Designing an antibody Fv against an ArnR1-like winged helix-turn-helix protein

The target is an ArnR1-like winged helix-turn-helix domain-containing protein from Candidatus Lokiarchaeota archaeon Loki_b32.

Target sequence: MDLERLQESVERIKGIIKYICSHLRFSASEIEDNCKIARTTVNRYLKIWCNEKYIIWRKNRDSRNNSAYKEYEVTEKGLVIFSNFLSAVISI

Starting heavy and light chains, each numbered sequentially: VH: QVQLVQSGAEVKKPGASVKVSCKASGYALVIGYMNWVRQAPGQGLEWMGLIDTENGETNYAQKLQGRVTMTTDTSTSTAYMELRSLRSDDTAVYYCAREFPGRGFIYWGQGTLVTVSS VL: DIQMTQSPSSLSASVGDRVTITCKASQNVGTLLGWYQQKPGKAPKRLIYSISSLASGVPSRFSGSGSGTEFTLTISNLQPEDFATYYCQQSYNGTLTFGQGTKLEIK

In silico complex, binder last:
């Protein structure tokens, strides 16, 4: 992996983390739309962070079409880890 | 373990200034807000203002506008609140409190007593 | 500024009781309403955020409800450690206001 591709990956993760820490609740589609990141990439990070207990989710319904979706929230553990991650990558 | 550790108690004369520090340990001050809240003896909580730790923008309580300055130093994970032109009714315990949007004040400092007396 | 009025200002109750504290806002604050507990000589502690979300480590006997301008904190099965002062807090529109507090004394 060259340095340019690594930097792009860090910027994507940084963008997602900033978004989810700035919103009480969020969905995969809101991350995709607001961060301009492919859904498959978003879902990969959300799965990892759920396994680590950095985020949690509950089932909800989209009022526009009444379809079910996962509504996420960052945990207190996640806020700590994400804040420290952002500090580390900003200083680079 | 996450902690907000504030500087020690201060005794000041009317007209002086005080600068209270609030050091975060266990996490970095790069996102969210640091709020300052004071409590006069026997009284309730009074919000003083906040600073956005990402961009340094501030919003102060109207009654303190012009007398208060809030800053951060991200390299030391420390927030500061300076209150100028002190009066006796500024005697209070001063708290820093860490806020993330929609989640309220998650972490609080231990408080700093500032006594203003002639 | 948005005014936050708590009632009652003080309250006595027995262990095992159910108590309710009310907070009224001078205008709609949406969901940006929290509740804090403060014991003498200590910093406040977050109990509830976003009207009804229970903070980590807070016992389930605490609950919050309400909407718009009127909100309640309910403590069921009151315990001796619940002796404290309780504050509601709004953060609508980037200005924050606390209620005046409700002192809860255990008989």
């Amino acid at each position: 992996m060259d340095l340019e591709r690594l930097q792009e990956s860090v910027e994507r993760i940084k963008g997602i983390i900033k978004y989810i820490c700035s919103h009480l609740r969020f969905s995969a589609s809101e991350i995709e739309d607001n961060c301009k990141i492919a859904r498959t990439t978003v879902n990969r990070y959300l799965k990892i962070w759920c396994n680590e207990k950095y985020i949690i989710w509950r089932k909800n319904r989209d009022s526009r079409n009444n379809s079910a979706y996962k509504e996420y929230e960052v945990t207190e553990k996640g806020l700590v880890i994400f804040s420290n991650f952002l500090s580390a990558v900003i200083s680079i | 373990q996450v902690q907000l550790v504030q500087s020690g108690a201060e005794v000041k004369k009317p007209g002086a200034s005080v600068k209270v520090s609030c050091k975060a340990s266990g996490y970095a001050l790069v996102i969210g807000y640091m709020n300052w809240v004071r409590q006069a003896p026997g009284q309730g909580l009074e919000w003083m203002g906040l600073i956005d730790t990402e961009n340094g923008e501030t919003n102060y309580a109207q009654k303190l506008q012009g007398r208060v300055t809030m800053t951060t130093d991200t390299s030391t994970s420390t927030a500061y609140m300076e209150l100028r032109s002190l009066r006796s009714d500024d005697t209070a315990v001063y708290y820093c409190a860490r806020e993330f949007p929609g989640r309220g004040f998650i972490y609080w400092g231990q408080g700093t007593l500032v006594t203003v007396s002639s | 500024d948005i005014q936050m009025t708590q009632s009652p200002s003080s309250l006595s109750a027995s262990v095992g009781d159910r108590v309710t504290i009310t907070c009224k806002a001078s205008q709609n604050v949406g969901t940006l309403l929290g509740w804090y507990q403060q014991k003498p000589g200590k910093a406040p502690k977050r109990l509830i955020y976003s009207i009804s979300s229970l903070a980590s480590g807070v016992p389930s006997r605490f609950s919050g409800s309400g909407s718009g301008t009127e909100f309640t904190l309910t403590i069921s099965n009151l315990q001796p450690e619940d002796f404290a002062t309780y504050y509601c807090q709004q953060s609508y529109n980037g200005t924050l206001t606390f209620g005046q507090g409700t002192k809860l004394e255990i008989k």

Every structure and binding outcome here comes from prediction, and none has been measured.

Q: Would heavy G102S, in CDR-H3, be predicted to bind better or worse than the starting design, our first template?

A: Worse. Heavy G102 only grazes L24, in a target loop. Serine rests against that leucine, but elsewhere heavy V30 loses contact with target S83. A polar hydroxyl offers little to a leucine, and the loop may need the flexibility of glycine. The template stays.

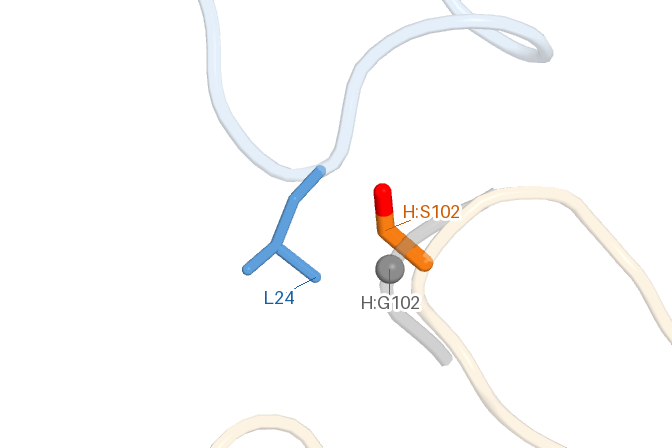
Heavy G102S beside target L24, with the old side chain in gray, the new one in orange and target residues in blue. Here and below, any dashes link polar atoms that lie close in one sampled model; the discussion ignores those that don't recur across predictions.

Q: For predicted binding, is heavy G102L an improvement or a regression over the template?

A: A regression. Leucine might seem a natural partner for target L24, which the glycine skims, yet this design has no reliably modelled binding position. Since polar and nonpolar replacements both lose ground, the likelier issue is space or backbone shape. The glycine remains.

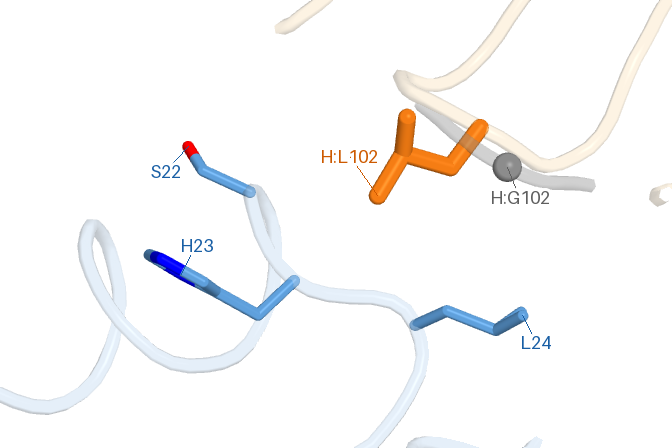
Heavy G102L with target S22, H23 and L24.

Q: Is light Y49T, in the framework, expected to let the binder engage the target more strongly?

A: No, less strongly. Light Y49 lies against target L24 and hydrogen-bonds to E73, on a target strand. With threonine, the complex cannot be modelled with confidence. Threonine keeps a hydroxyl, but is probably too short to reach either partner as the ring does. The template keeps its tyrosine.

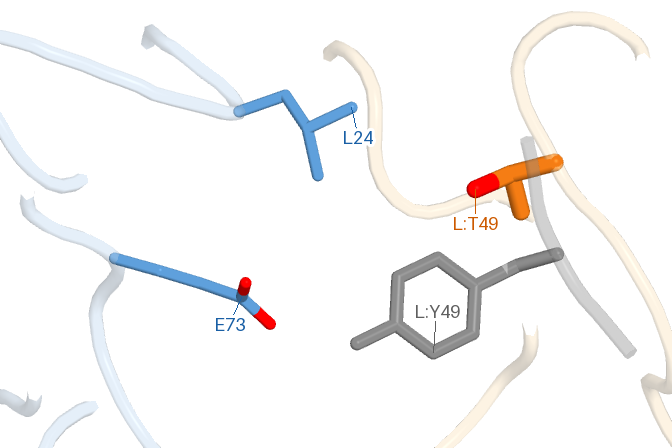
Light Y49T with target L24 and E73.

Q: Should heavy I106L, in CDR-H3, be considered a predicted downgrade from the template?

A: No, essentially a lateral move. Isoleucine and leucine both sit against E76, on a target helix. They have the same size and nonpolar character, and this contact appears indifferent to where the side chain branches. The mutation is not carried forward.

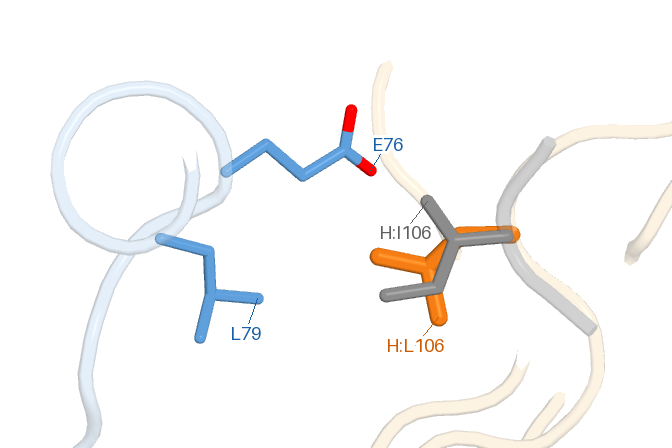
Heavy I106L with target E76 and L79.

Q: Would heavy G102I be predicted to bind better or worse than the template?

A: Far worse. The glancing contact of glycine with target L24 gives way to an uncertain placement of the whole binder. Isoleucine branches right beside the backbone and restricts its shape more than serine or leucine does. All three results suggest that this point in CDR-H3 needs to be small and flexible, and the glycine stays.

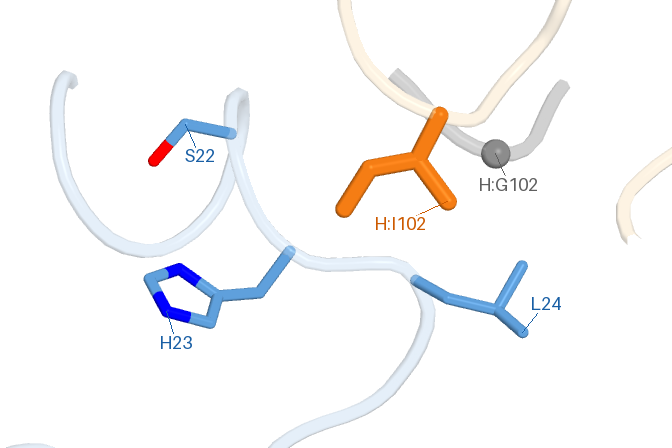
Heavy G102I with target S22, H23 and L24.

Q: In terms of computed binding, is heavy F100G, in CDR-H3, an improvement or a regression?

A: A large regression. The ring of heavy F100 presses against L79, on a target helix, and with glycine no dependable complex emerges. Removing the ring presumably leaves a hydrophobic surface uncovered, and may also loosen the loop. The template is unchanged.

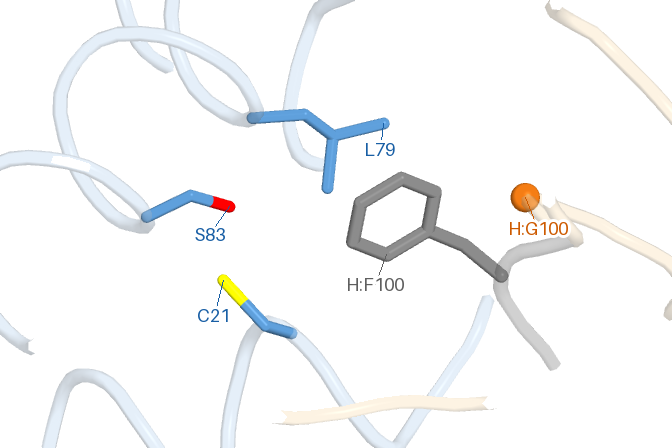
Heavy F100G, laid onto the template's pose, with target C21, L79 and S83.

Q: Are heavy R103H in CDR-H3 and light S50D in CDR-L2, made together, expected to let the binder engage the target more strongly?

A: Yes, more strongly. Heavy R103 contacts target L24, while histidine keeps that contact and adds target E73 and L79. Light S50 merely brushes target L24 and R25, whereas aspartate settles against L24 and forms a salt bridge with R25. A compact ring among leucines and an acid facing an arginine both make chemical sense, but this design cannot divide the credit. It becomes the template, with both mutations.

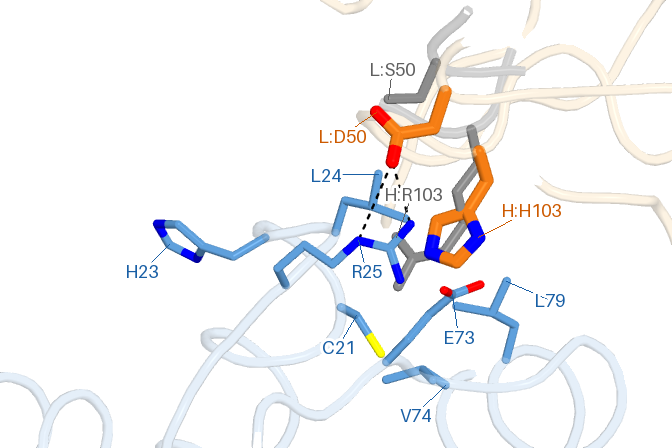
Heavy R103H and light S50D with target residues including L24, R25, E73 and L79.

Q: Does heavy Y27K, in CDR-H1, count as a predicted downgrade from the new template?

A: Yes, a steep downgrade. Heavy Y27 covers V80 on a target helix, and with lysine the prediction finds no convincing way to seat the binder. A likely reason is that a flexible, charged side chain makes a poor cover for a hydrophobic valine. The mutation is dropped.

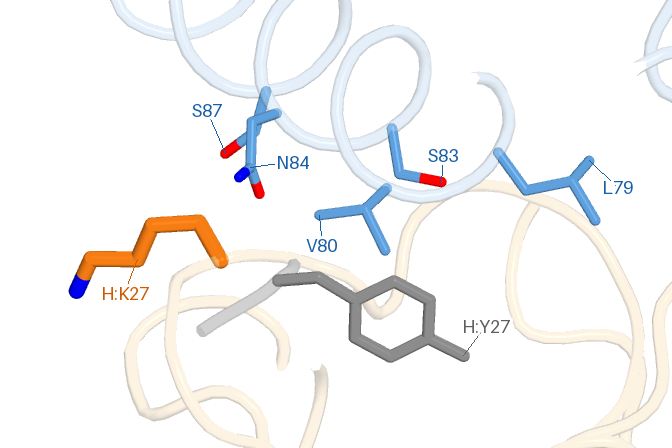
Heavy Y27K, laid onto the template's pose, with target V80 and nearby L79, S83 and N84.

Q: Would heavy P101R, in CDR-H3, be predicted to bind better or worse than the template?

A: Better. Proline sits against S22, on a target helix, while arginine makes only faint contact with target S22 and L24. Over in CDR-H1, heavy V30 gains target L86 and heavy I31 gains target S83. The arginine's own contacts do not explain the gain, though releasing the proline's backbone constraint may let the binder settle differently. This design becomes the template.

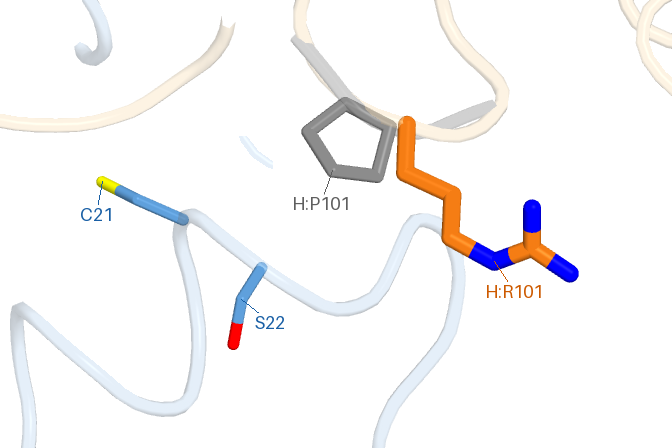
Heavy P101R with target C21 and S22.

Q: For predicted binding, is light L96N, in CDR-L3, an improvement or a regression?

A: Neither; it performs on par. Neither leucine nor asparagine keeps up a contact with the target here, which probably explains why a switch from nonpolar to polar matters so little. The template keeps its leucine.

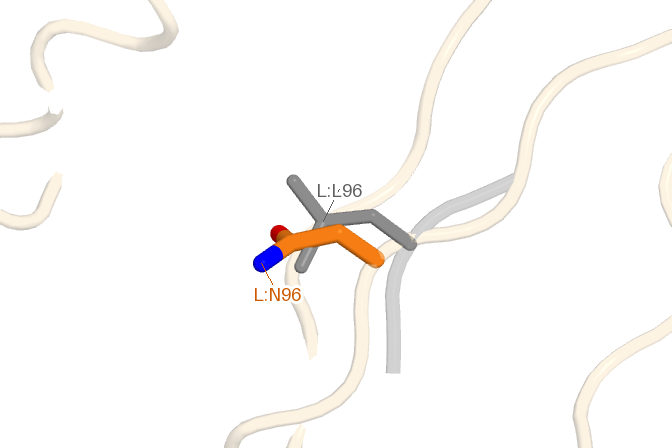
Light L96N, with no target residue close enough to be drawn.

Q: Is heavy Y27L expected to let the binder engage the target more strongly?

A: Yes, more strongly. In the current template, the tyrosine touches target V80 and S83, and leucine retains only V80. Heavy V30 also lets go of target S83 and L86, and heavy I31 of S83, so added contact is not the explanation. Taken with the lysine result, this suggests that V80 suits a nonpolar partner, with leucine perhaps fitting more neatly than a broad ring. This design is the new template.

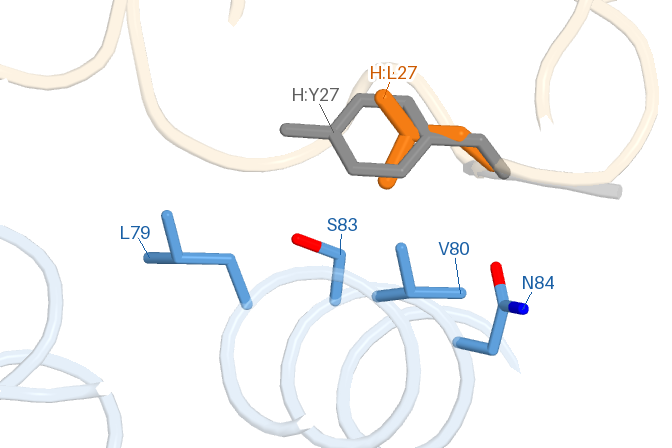
Heavy Y27L with target V80 and nearby L79, S83 and N84.

Q: Should light S56T, in CDR-L2, be considered a predicted downgrade from the template?

A: No, essentially a lateral move. Serine and threonine each just skim target E76. At the edge of the interface, an extra methyl group seems to find nothing to grip and nothing to collide with. The serine stays.

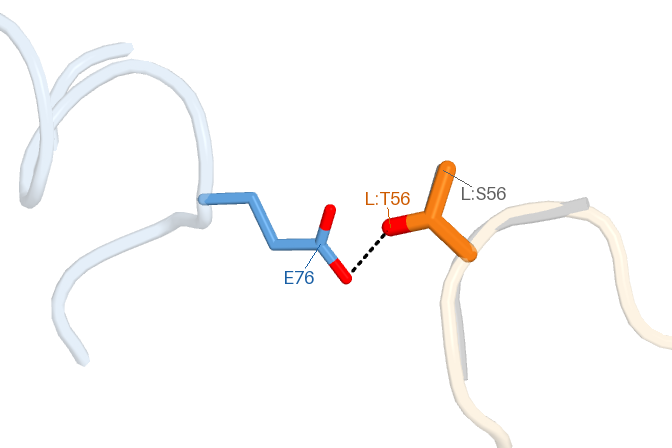
Light S56T with target E76.

Q: Would heavy I31W, in CDR-H1, be predicted to bind better or worse than the template?

A: Worse. Heavy I31 nestles against both C21 and L86, on target helices. Tryptophan keeps L86 but loses C21. Its large, flat ring system is probably the wrong shape for a spot that a compact branched side chain can span. The mutation is not kept.

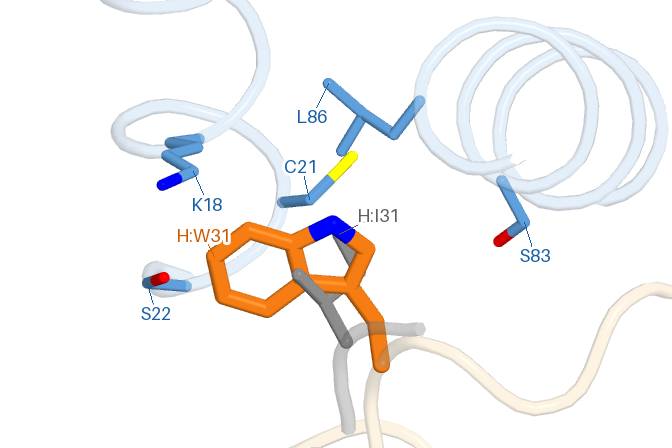
Heavy I31W with target residues including C21 and L86.

Q: In terms of computed binding, is light Y49F an improvement or a regression over the template?

A: Neither; it performs on par. The tyrosine now lies against target L24 and E73 and hydrogen-bonds to E73. Phenylalanine keeps both ring contacts but cannot make the hydrogen bond, and heavy H103 also loses touch with target E73. These losses cost little, which implies that the ring matters more than the hydroxyl. The template retains tyrosine.

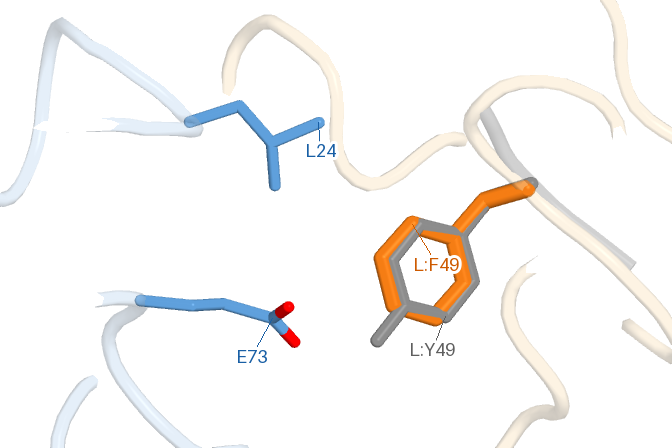
Light Y49F with target L24 and E73.

Q: Is light Y49D expected to let the binder engage the target more strongly?

A: No, far less strongly. In place of the tyrosine's hold on target L24 and E73, there is no trustworthy model of the bound state. Like threonine, aspartate lacks the ring. It would also bring a negative charge near target E73 and light D50, and repulsion could account for the larger setback. The template stands.

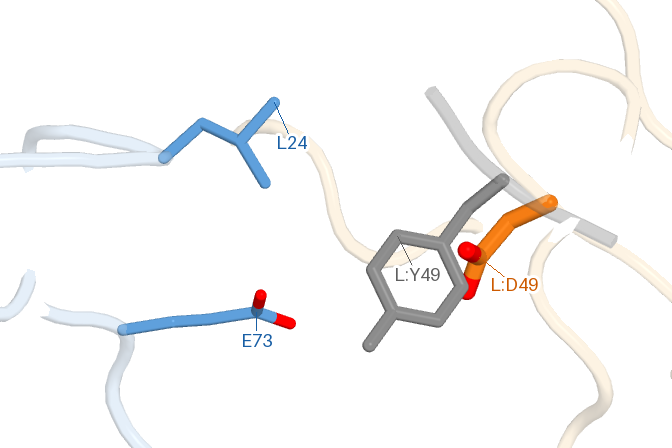
Light Y49D with target L24 and E73.

Q: Is heavy H103R, which restores the starting residue, a predicted downgrade from the template?

A: Yes, a downgrade. Histidine touches target L24, E73 and L79. Arginine keeps the leucines and hydrogen-bonds to the backbone of target H23, but loses E73, while heavy V30 and I31 regain target S83. The E73 loss is a doubtful explanation, since light Y49F sheds that contact harmlessly. A compact ring may simply fit by the leucines better than a long, charged side chain. This reversal shows that histidine helps in its own right in this template, and it stays. The separate effect of light S50D remains untested.

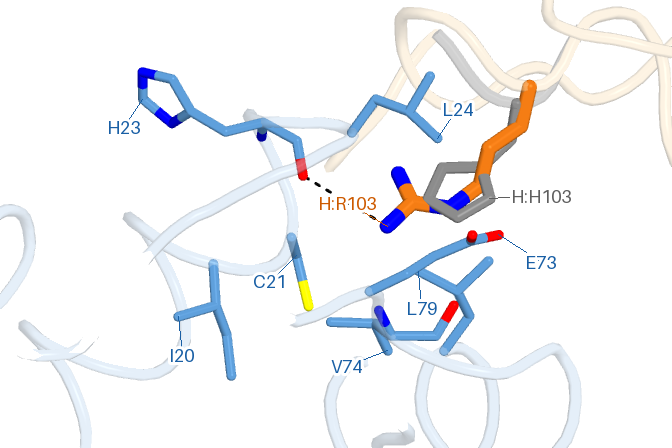
Heavy H103R with target residues including H23, L24, E73 and L79.

The best design carries heavy Y27L, P101R and R103H together with light S50D. It has a confidently modelled interface and is predicted to bind far better than the starting design.

Final sequence: VH: QVQLVQSGAEVKKPGASVKVSCKASGLALVIGYMNWVRQAPGQGLEWMGLIDTENGETNYAQKLQGRVTMTTDTSTSTAYMELRSLRSDDTAVYYCAREFRGHGFIYWGQGTLVTVSS VL: DIQMTQSPSSLSASVGDRVTITCKASQNVGTLLGWYQQKPGKAPKRLIYDISSLASGVPSRFSGSGSGTEFTLTISNLQPEDFATYYCQQSYNGTLTFGQGTKLEIK

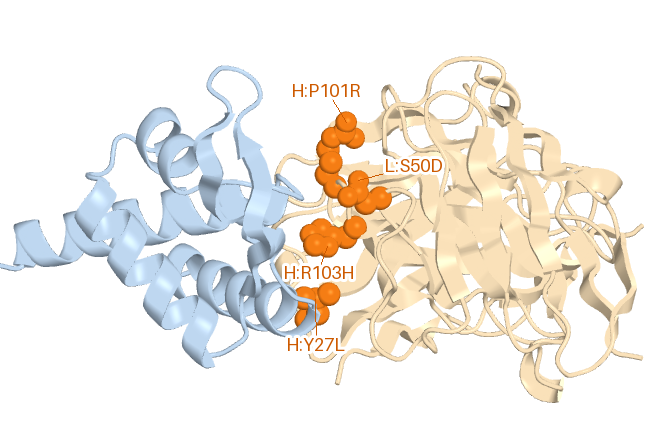
The whole final complex, with the target in pale blue, the binder in pale orange and the side chains that differ from the start as orange spheres.

For this target, the predictions favor well-fitted cover of its hydrophobic residues. That means leucine at heavy 27 for target V80, isoleucine at heavy 31 for target C21 and L86, and phenylalanine at heavy 100 for target L79. Around target L24 and E73, they favor histidine at heavy 103 and either tyrosine or phenylalanine at light 49. CDR-H3 does best with glycine at heavy 102 and with arginine over proline at heavy 101, while heavy 106 accepts isoleucine or leucine.

Polar contacts complete the modelled interface, although none is tested alone. Heavy E54, light R46 and light D50 form salt bridges with target K18, E76 and R25, respectively. Light S53 hydrogen-bonds to target R25, and the backbone of heavy G26 and A28 to target N84. Heavy V30, also untested, rests on target S87.

The predictions argue against adding a side chain at heavy 102, removing the ring at heavy 100 or light 49, and placing lysine at heavy 27 or tryptophan at heavy 31. The changes tried at light 56 and 96 offer little. Above all, they favor side chains whose shape and chemistry suit their target partners, since extra contacts alone do not reliably improve predicted binding.